The binder covers a patch of a target called nonstructural protein, where strands and helices present hydrophobic side chains beside a loop rich in charged residues. The binder is an antibody Fv, and residues are numbered sequentially along each chain.

Target sequence: MSNQVLVSIFDHAVGVYTPAMCVPAESVAIRSFQSEIRRVDPDNLLHTNKEDFTLYRVGEFDLDTGSVITNDPRVLIHGRDVMHVVFPAPDKSGSYGGTTAD

Starting design: VH: QVQLVQSGAEVKKPGASVKVSCKAFGYTFTDDLIHWVRQAPGQGLEWVGWINPELGNTNYAQKFQGRVTMTRDTSISTAYMELSRLRSDDTAVYYCARSGIFQPKFDIWGQGTMVTVSS VL: DIQMTQSPSSVSASVGDRVTIACRASESVKYFFNWYQQRPGKAPQLLIYAATYLRSGVPSRFSGSGSGTDFTLTINSLQPEDFATYYCQQTGSTPWTFGGGTKLEIK

The predicted pose of the binder on its target:
């Protein structure tokens, strides 16, 4: 039995779910959501308005039967809880990494 | 500078196949979807489908199912669209375009590839 | 498939005019809706996304309104560079579909 996960983003500012997407696992959807939230772009509402968005699991899709199994929407991650990638600032010894982003 | 650069114009006979390439520059190719949109001469825009370069999965408009194949090579940041069993009404400019996975808007477009199908 | 009915198919206008272009979806697409501008021989360019958000760099004389099934693009104080073809697009359901276009010509 092979199941895909159905996910959607809820836009709290408008009260609307996005069209659902099938992904192979919840972790795949979470990683993609985090990546898009972190992408700096004035036209990226997930970045500029991240507090308005929540990623939900809304069901499963069975690849063997074509059946949709729904669930009450369950939070996977809130946009406000997506952490920025942190790189340590270069120090005087030449060690390197990322700087904390706001 | 984020851009999508497409392969050159193609002239094909009915029944042949064509493969158009779309190379991405200036962003992480695997972060976003690549869509294909075509425009017949003097006509409007028609969505063909998308590919997720990270996963390799696709979604095709039903009209093209069975004739279109979208692929990618992540090592060279390039997406491909192959359309088979060409007919004269496939004559069009074929565009690739980028969207975010969760942001359904085409913010970057390729320059277009003219595909002419004639006897 | 969701049909997008765009009107008018063409409009003649002068520099400085106010122009409105309408687009109707055959069923609700909520705010999953965009506007594009296409100059002759060029790829379309994103103008407005999520029905009402102006893409950065687009002049404020452009505005989008509507949700659900009825959408409007407004150009206040038309400029010479605005003479182009405009397309609406829904992204609420696959296949993503475009309106038939509105050609804006100089009078």
């Amino acid at each position: 039995m092979s199941n895909q996960v159905l996910v959607s983003i809820f836009d709290h500012a408008v009260g609307v779910y996005t069209p659902a997407m099938c992904v192979p696992a919840e972790s795949v959807a979470i990683r993609s959501f985090q990546s898009e939230i972190r992408r700096v772009d004035p036209d990226n509402l997930l970045h500029t308005n991240k507090e308005d968005f929540t990623l939900y699991r809304v069901g499963e899709f069975d690849l063997d039967t074509g059946s949709v199994i729904t669930n009450d929407p369950r939070v996977l991650i809130h946009g406000r809880d997506v952490m920025h990638v942190v790189f340590p600032a270069p120090d005087k010894s030449g060690s390197y990494g990322g700087t904390t982003a706001d | 500078q984020v851009q999508l650069v497409q392969s050159g114009a193609e002239v094909k006979k009915p029944g042949a196949s064509v493969k158009v390439s779309c190379k991405a520059f200036g962003y992480t190719f695997t972060d976003d979807l690549i869509h294909w949109v075509r425009q017949a001469p003097g006509q409007g825009l028609e969505w063909v489908g998308w590919i997720n370069p990270e996963l390799g999965n696709t979604n095709y408009a039903q009209k093209f199912q069975g004739r279109v194949t979208m692929t990618r090579d992540t090592s060279i940041s390039t997406a491909y669209m192959e359309l088979s069993r060409l007919r004269s009404d496939d004559t069009a400019v074929y565009y690739c375009a980028r969207s975010g996975i969760f942001q359904p808007k085409f913010d970057i477009w390729g320059q277009g590839t003219m595909v002419t199908v004639s006897s | 498939d969701i049909q997008m009915t765009q009107s008018p198919s063409s409009v003649s206008a002068s520099v400085g005019d106010r122009v409105t272009i309408a687009c109707r979806a055959s069923e609700s697409v909520k705010y999953f809706f965009n506007w594009y501008q296409q100059r002759p021989g060029k790829a379309p360019q994103l103008l407005i996304y999520a029905a009402t958000y102006l893409r950065s760099g687009v002049p404020s004389r452009f505005s989008g309104s509507g949700s659900g099934t009825d959408f409007t693009l407004t150009i206040n104080s038309l400029q010479p560079e605005d003479f182009a073809t405009y397309y609406c697009q829904q992204t609420g359901s696959t296949p993503w579909t475009f309106g038939g276009g509105t050609k804006l010509e100089i009078k």

All structures and outcomes here are computed predictions, judged at the binding interface, and none is measured. Each mutant is made from, and compared with, the best design so far, called the incumbent.

## Light-chain Y53->R

Light-chain Y53, in CDR-L2, rests against target L45. How does Y53->R alter the interaction with the target?

It leaves the predicted interaction about the same, and the starting design remains the incumbent. Arginine also lies against target L45, so its aliphatic stem can probably stand in for the ring.

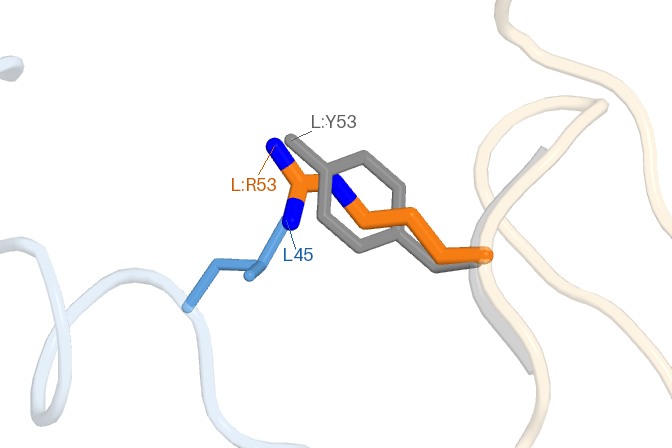
Light-chain Y53->R beside target L45, with the old side chain in gray, the new one in orange and the target in blue. Here and below, any dashes link polar atoms that lie close in one sampled model; the text counts only contacts that most of the models share.

## Light-chain R55->K

Light-chain R55, in CDR-L2, only grazes target D43. Does R55->K enhance binding?

No, predicted binding is essentially unaltered, and the change is set aside. Lysine grazes target D43 too, while heavy-chain L55 gains contact with target P24. Keeping a positive charge near the aspartate may be what makes the swap tolerable.

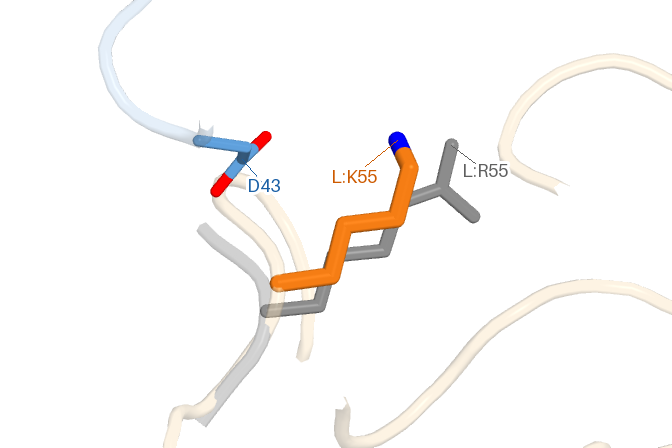
Light-chain R55->K near target D43.

## Light-chain Y49->R

Light-chain Y49, a framework residue, hydrogen-bonds to target D43 and lies against both D43 and L45. Would you keep Y49->R or drop it?

Drop it; predicted binding suffers greatly. The mutant cannot be placed reliably on the target, so its contacts are unknown. Arginine might seem a natural partner for aspartate, but the site probably needs tyrosine's pairing of a flat ring with a well-placed hydroxyl.

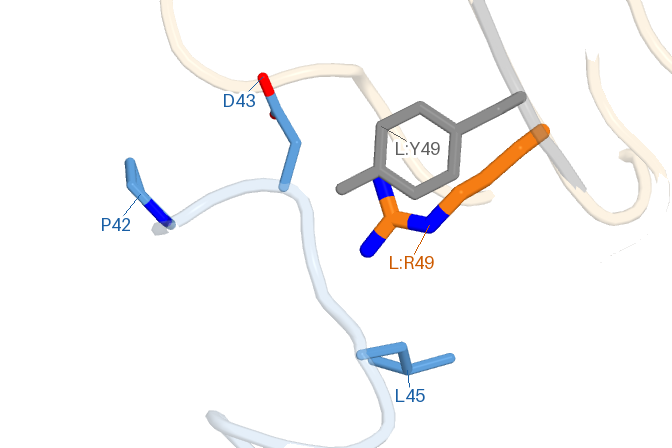
Light-chain Y49->R with target P42, D43 and L45.

## Light-chain F32->I

Light-chain F32, in CDR-L1, covers target V16, T18 and P19. Is F32->I likely to harm binding?

Yes, it is predicted to be very harmful, and the incumbent stands. Isoleucine reaches only target P19. Heavy-chain F102 trades target M21 for target L55, while heavy-chain W50 picks up target M21 and heavy-chain L55 meets target P24. The shorter, branched side chain apparently cannot span the surface that the ring covers.

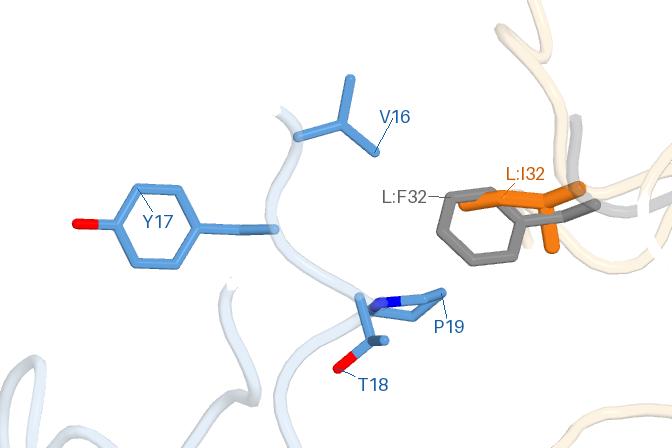
Light-chain F32->I with target V16, Y17, T18 and P19.

## Light-chain S56->Y

Light-chain S56, in CDR-L2, touches target P42 and hydrogen-bonds through its backbone to target D43. Is the effect of S56->Y on affinity positive, negative or null?

Roughly null, as modelled, so serine stays. Tyrosine preserves both contacts, and a backbone bond presumably depends little on the side chain. Heavy-chain D31, L55 and F102 gain contacts with target S35, V28 and L55, respectively, without evident benefit.

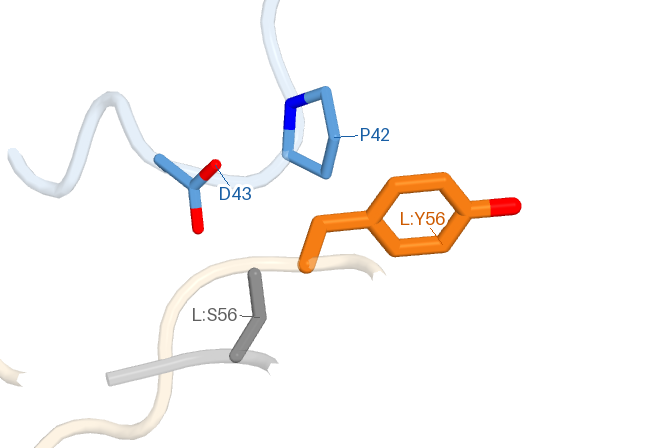
Light-chain S56->Y beside target P42 and D43.

## Heavy-chain D31->Y and Q103->G

Heavy-chain D31, in CDR-H1, brushes target S35 and E36. Heavy-chain Q103, in CDR-H3, hydrogen-bonds to target E36 and N44 and sits against N44 and L46. Do D31->Y and Q103->G together damage binding?

They do; predicted binding suffers, and neither is kept. The tyrosine leans on target S35, but the glycine makes no lasting contact. Heavy-chain I101 and F102 lose their backbone hydrogen bonds to target E36, although heavy-chain L55 and F102 find new packing elsewhere. Glycine may leave a gap and loosen CDR-H3, but the effects of the two changes cannot be separated.

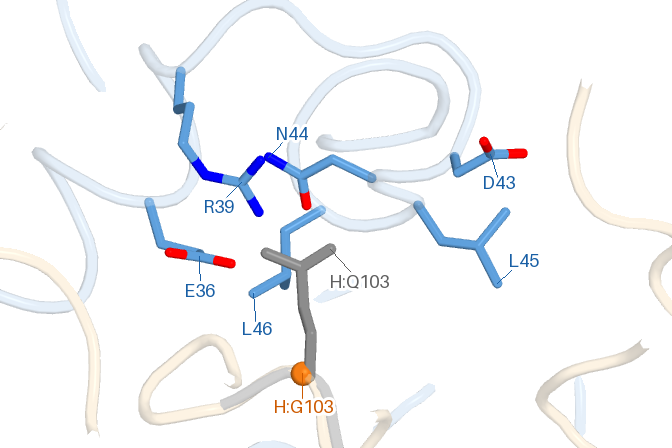
Heavy-chain Q103->G with target E36, R39, D43, N44, L45 and L46.

## Light-chain G92->L

Light-chain G92, in CDR-L3, is just within reach of target P19. How does G92->L alter the interaction?

The computed interaction hardly changes, and glycine stays. Leucine also makes only glancing contact with target P19, which suggests that its extra bulk covers little target surface.

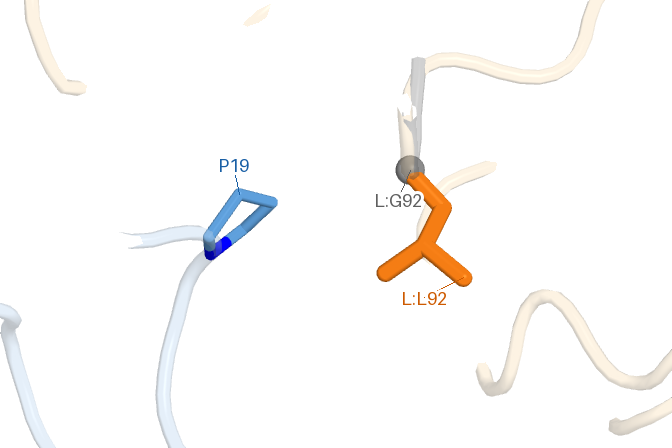
Light-chain G92->L near target P19.

## Light-chain R55->N

The incumbent still has light-chain R55, with its faint contact to target D43. Does R55->N enhance binding?

No, it sharply reduces predicted binding and is discarded. No dependable model of the complex emerges. Since lysine is tolerated here and asparagine is not, the position probably needs a long, positive side chain, whether to complement the acidic target loop or to support the antibody's own structure.

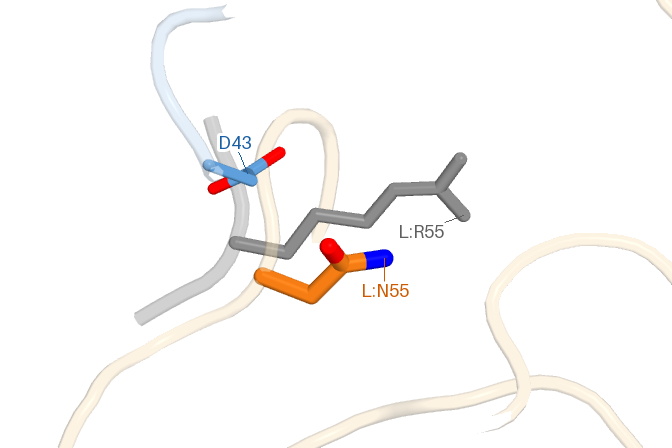
Light-chain R55->N near target D43.

## Heavy-chain G100->K

Heavy-chain G100, in CDR-H3, lightly touches target E36 and R39. Would you keep G100->K or drop it?

Drop it; modelled binding is far worse. Lysine forms a salt bridge with target E36 but also approaches the positive target R39. Among other shifts, heavy-chain I101 loses its backbone bond to target E36, and heavy-chain F102 moves from target M21 to target L55. Charge repulsion and a disturbed loop plausibly outweigh the salt bridge.

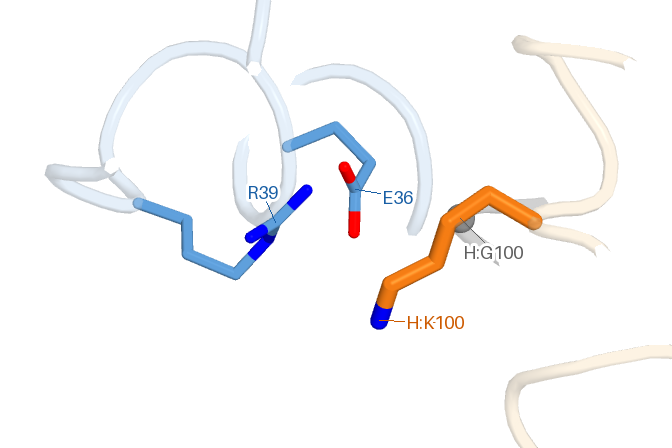
Heavy-chain G100->K with target E36 and R39.

## Light-chain Y31->L

Light-chain Y31, in CDR-L1, hydrogen-bonds to target D11 and lies across D11, V14 and V16. Is Y31->L likely to be harmful?

Yes, binding is expected to weaken, so tyrosine stays. Leucine retains only target V14, and new packing by heavy-chain L55 and F102 does not compensate. The likely cost is the loss of both the hydroxyl and the ring's reach.

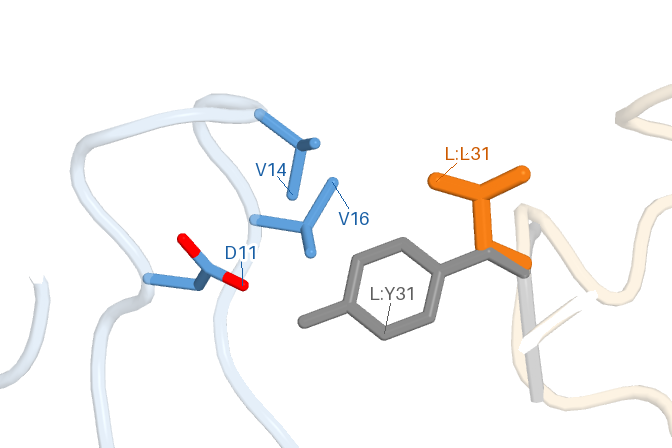
Light-chain Y31->L with target D11, V14 and V16.

## Heavy-chain L55->Y

Heavy-chain L55, in CDR-H2, skims target P24 and V28. Is the effect of L55->Y on affinity positive, negative or null?

The predicted effect is about null, and the incumbent is unchanged. Tyrosine settles more fully against both residues. Leucine can reach each of them in other mutants, so the ring may offer little extra.

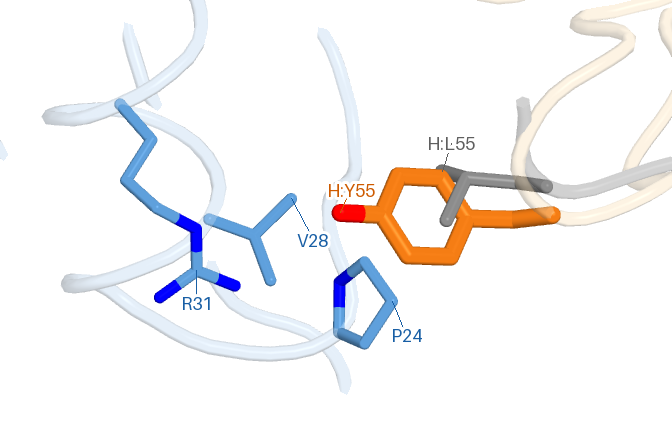
Heavy-chain L55->Y with target P24, V28 and R31.

## Light-chain W96->Y

Light-chain W96, in CDR-L3, has no consistent contact with the target. Does W96->Y damage binding?

It doesn't; predicted binding improves, and this mutant becomes the incumbent. Tyrosine has no consistent target contact either. Heavy-chain D31 gains a hydrogen bond to target S35, heavy-chain L55 meets target V28, and heavy-chain Q103 loses its packing against target N44. Light-chain position 96 typically lies where the two variable domains meet, so a smaller ring may act indirectly by adjusting the heavy-chain loops.

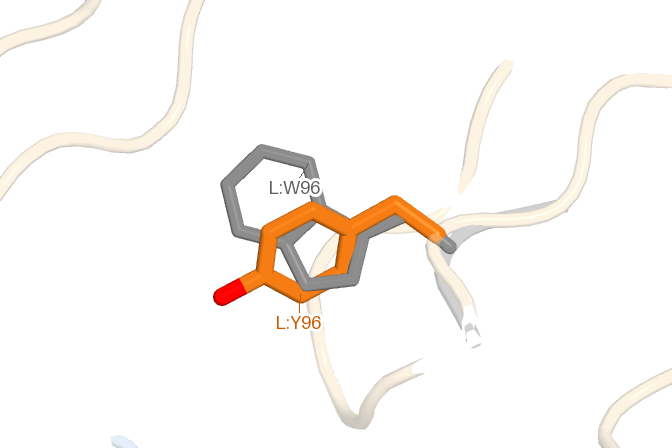
Light-chain W96->Y, with no target residue close enough to be drawn.

## Heavy-chain Q103->T

In the new incumbent, heavy-chain Q103 hydrogen-bonds to target E36, N44 and the backbone of L45, and touches target L46. How does Q103->T alter the interaction?

The predicted interaction is much the same, so threonine is not adopted. It keeps the contact with target L46 but none of the hydrogen bonds. Those bonds therefore seem dispensable, and filling some of this space may matter more.

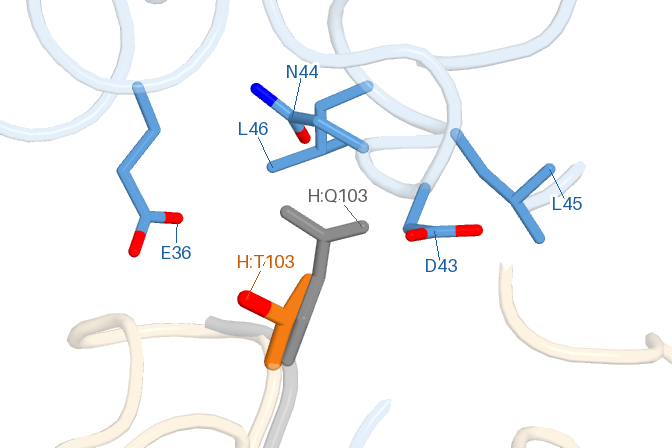
Heavy-chain Q103->T with target E36, D43, N44, L45 and L46.

## Heavy-chain D107->H

Heavy-chain D107, in CDR-H3, sits near another negative charge, target D41. Does D107->H enhance binding?

No, predicted binding falls steeply, and aspartate stays. Histidine makes no stable target contact, and heavy-chain I101 loses its packing against target M21. The contacts do not explain so large a loss. An aspartate at the base of CDR-H3 often helps shape the loop, which could matter more than the apparent repulsion.

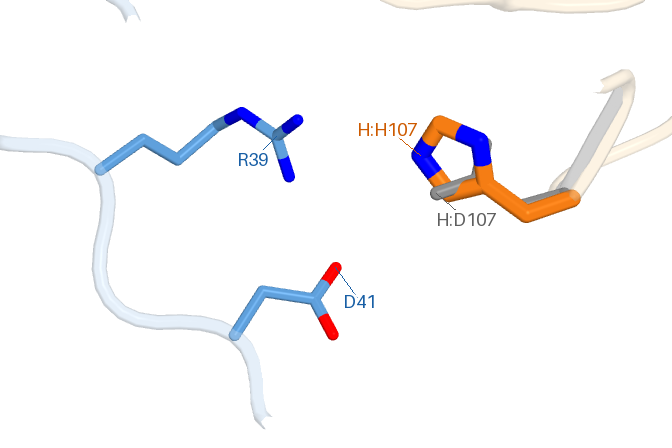
Heavy-chain D107->H with target R39 and D41.

## Heavy-chain I101->K and Q103->M

Heavy-chain I101, in CDR-H3, rests on target M21 and bonds through its backbone to target E36. Heavy-chain Q103 still hydrogen-bonds to target E36, N44 and L45 and touches L46. Would you keep or drop I101->K combined with Q103->M?

Keep it; predicted binding improves, and both changes join the incumbent. Lysine retains the backbone bond but leaves target M21, while methionine exchanges glutamine's contacts for packing against target F53. Light-chain Y31 also loses touch with target V16. A flexible, nonpolar side chain may suit the neighborhood of target F53, but neither change can be credited alone.

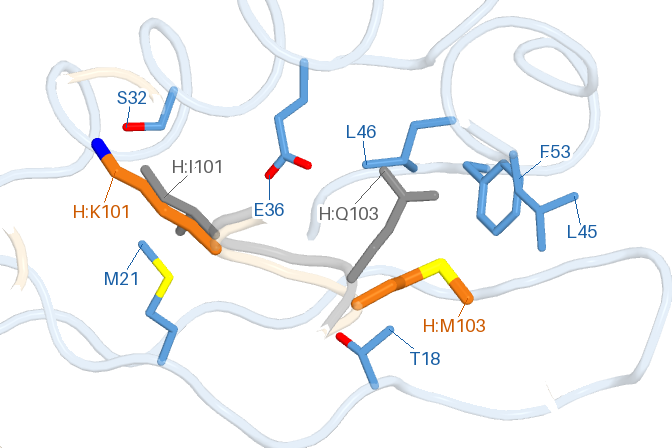
Heavy-chain I101->K and Q103->M with target T18, M21, S32, E36, L45, L46 and F53.

## Heavy-chain D32->F

Heavy-chain D32, in CDR-H1, forms a salt bridge with target R39 and lies near the like-charged target E36. Is D32->F likely to harm binding?

No, it is predicted to be beneficial, and it is carried forward. Phenylalanine lies against target R39, while heavy-chain K101 loses its backbone bond to target E36. Aromatic rings pack well against arginine, and this contact, along with relief from the acidic neighbor, probably repays the lost salt bridge.

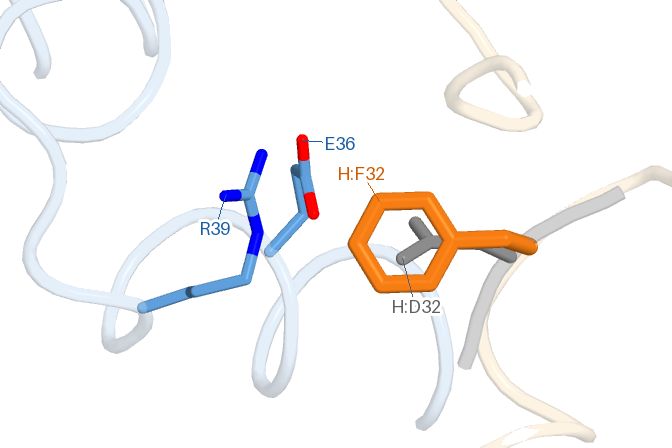
Heavy-chain D32->F with target E36 and R39.

## The resulting design

The best design overall carries light-chain W96->Y and heavy-chain D32->F, I101->K and Q103->M. It is predicted to bind far better than the starting design, and its interface is modelled with confidence.

Final design: VH: QVQLVQSGAEVKKPGASVKVSCKAFGYTFTDFLIHWVRQAPGQGLEWVGWINPELGNTNYAQKFQGRVTMTRDTSISTAYMELSRLRSDDTAVYYCARSGKFMPKFDIWGQGTMVTVSS VL: DIQMTQSPSSVSASVGDRVTIACRASESVKYFFNWYQQRPGKAPQLLIYAATYLRSGVPSRFSGSGSGTDFTLTINSLQPEDFATYYCQQTGSTPYTFGGGTKLEIK

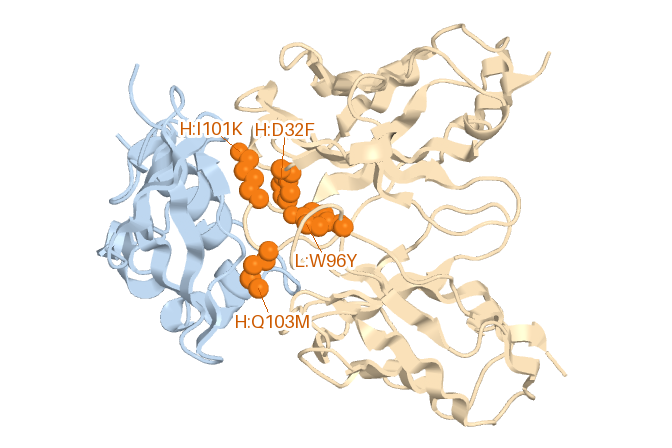
The whole final complex, with the target in pale blue, the binder in pale orange and the side chains that differ from the start as orange spheres.

## What this target wants

On the light chain, the predictions favor aromatic residues: Y31 at target D11 and V14, F32 across target V16, T18 and P19, and Y49 at target D43 and L45. They also favor arginine or lysine at light-chain 55, and tyrosine over tryptophan at light-chain 96.

Heavy-chain F102 sits against target I9, M21, S32 and F33 and looks like a hydrophobic anchor, though no mutant tests it. Around it, the predictions favor heavy-chain F32 against target R39, and the pair of heavy-chain K101 and M103, with the methionine reaching target L46 and F53 in the final model. That model also has a salt bridge from heavy-chain E54 to target R31, and heavy-chain K105 bonded to the backbone of target D43.

The predictions argue against trading the light-chain rings at 31 and 32 for smaller aliphatic groups, and show no gain from extra bulk at light-chain 56 and 92 or heavy-chain 55. They also discourage choosing residues by charge alone: light-chain Y49->R and heavy-chain G100->K and D107->H all look attractive beside acidic target residues, yet each greatly weakens predicted binding.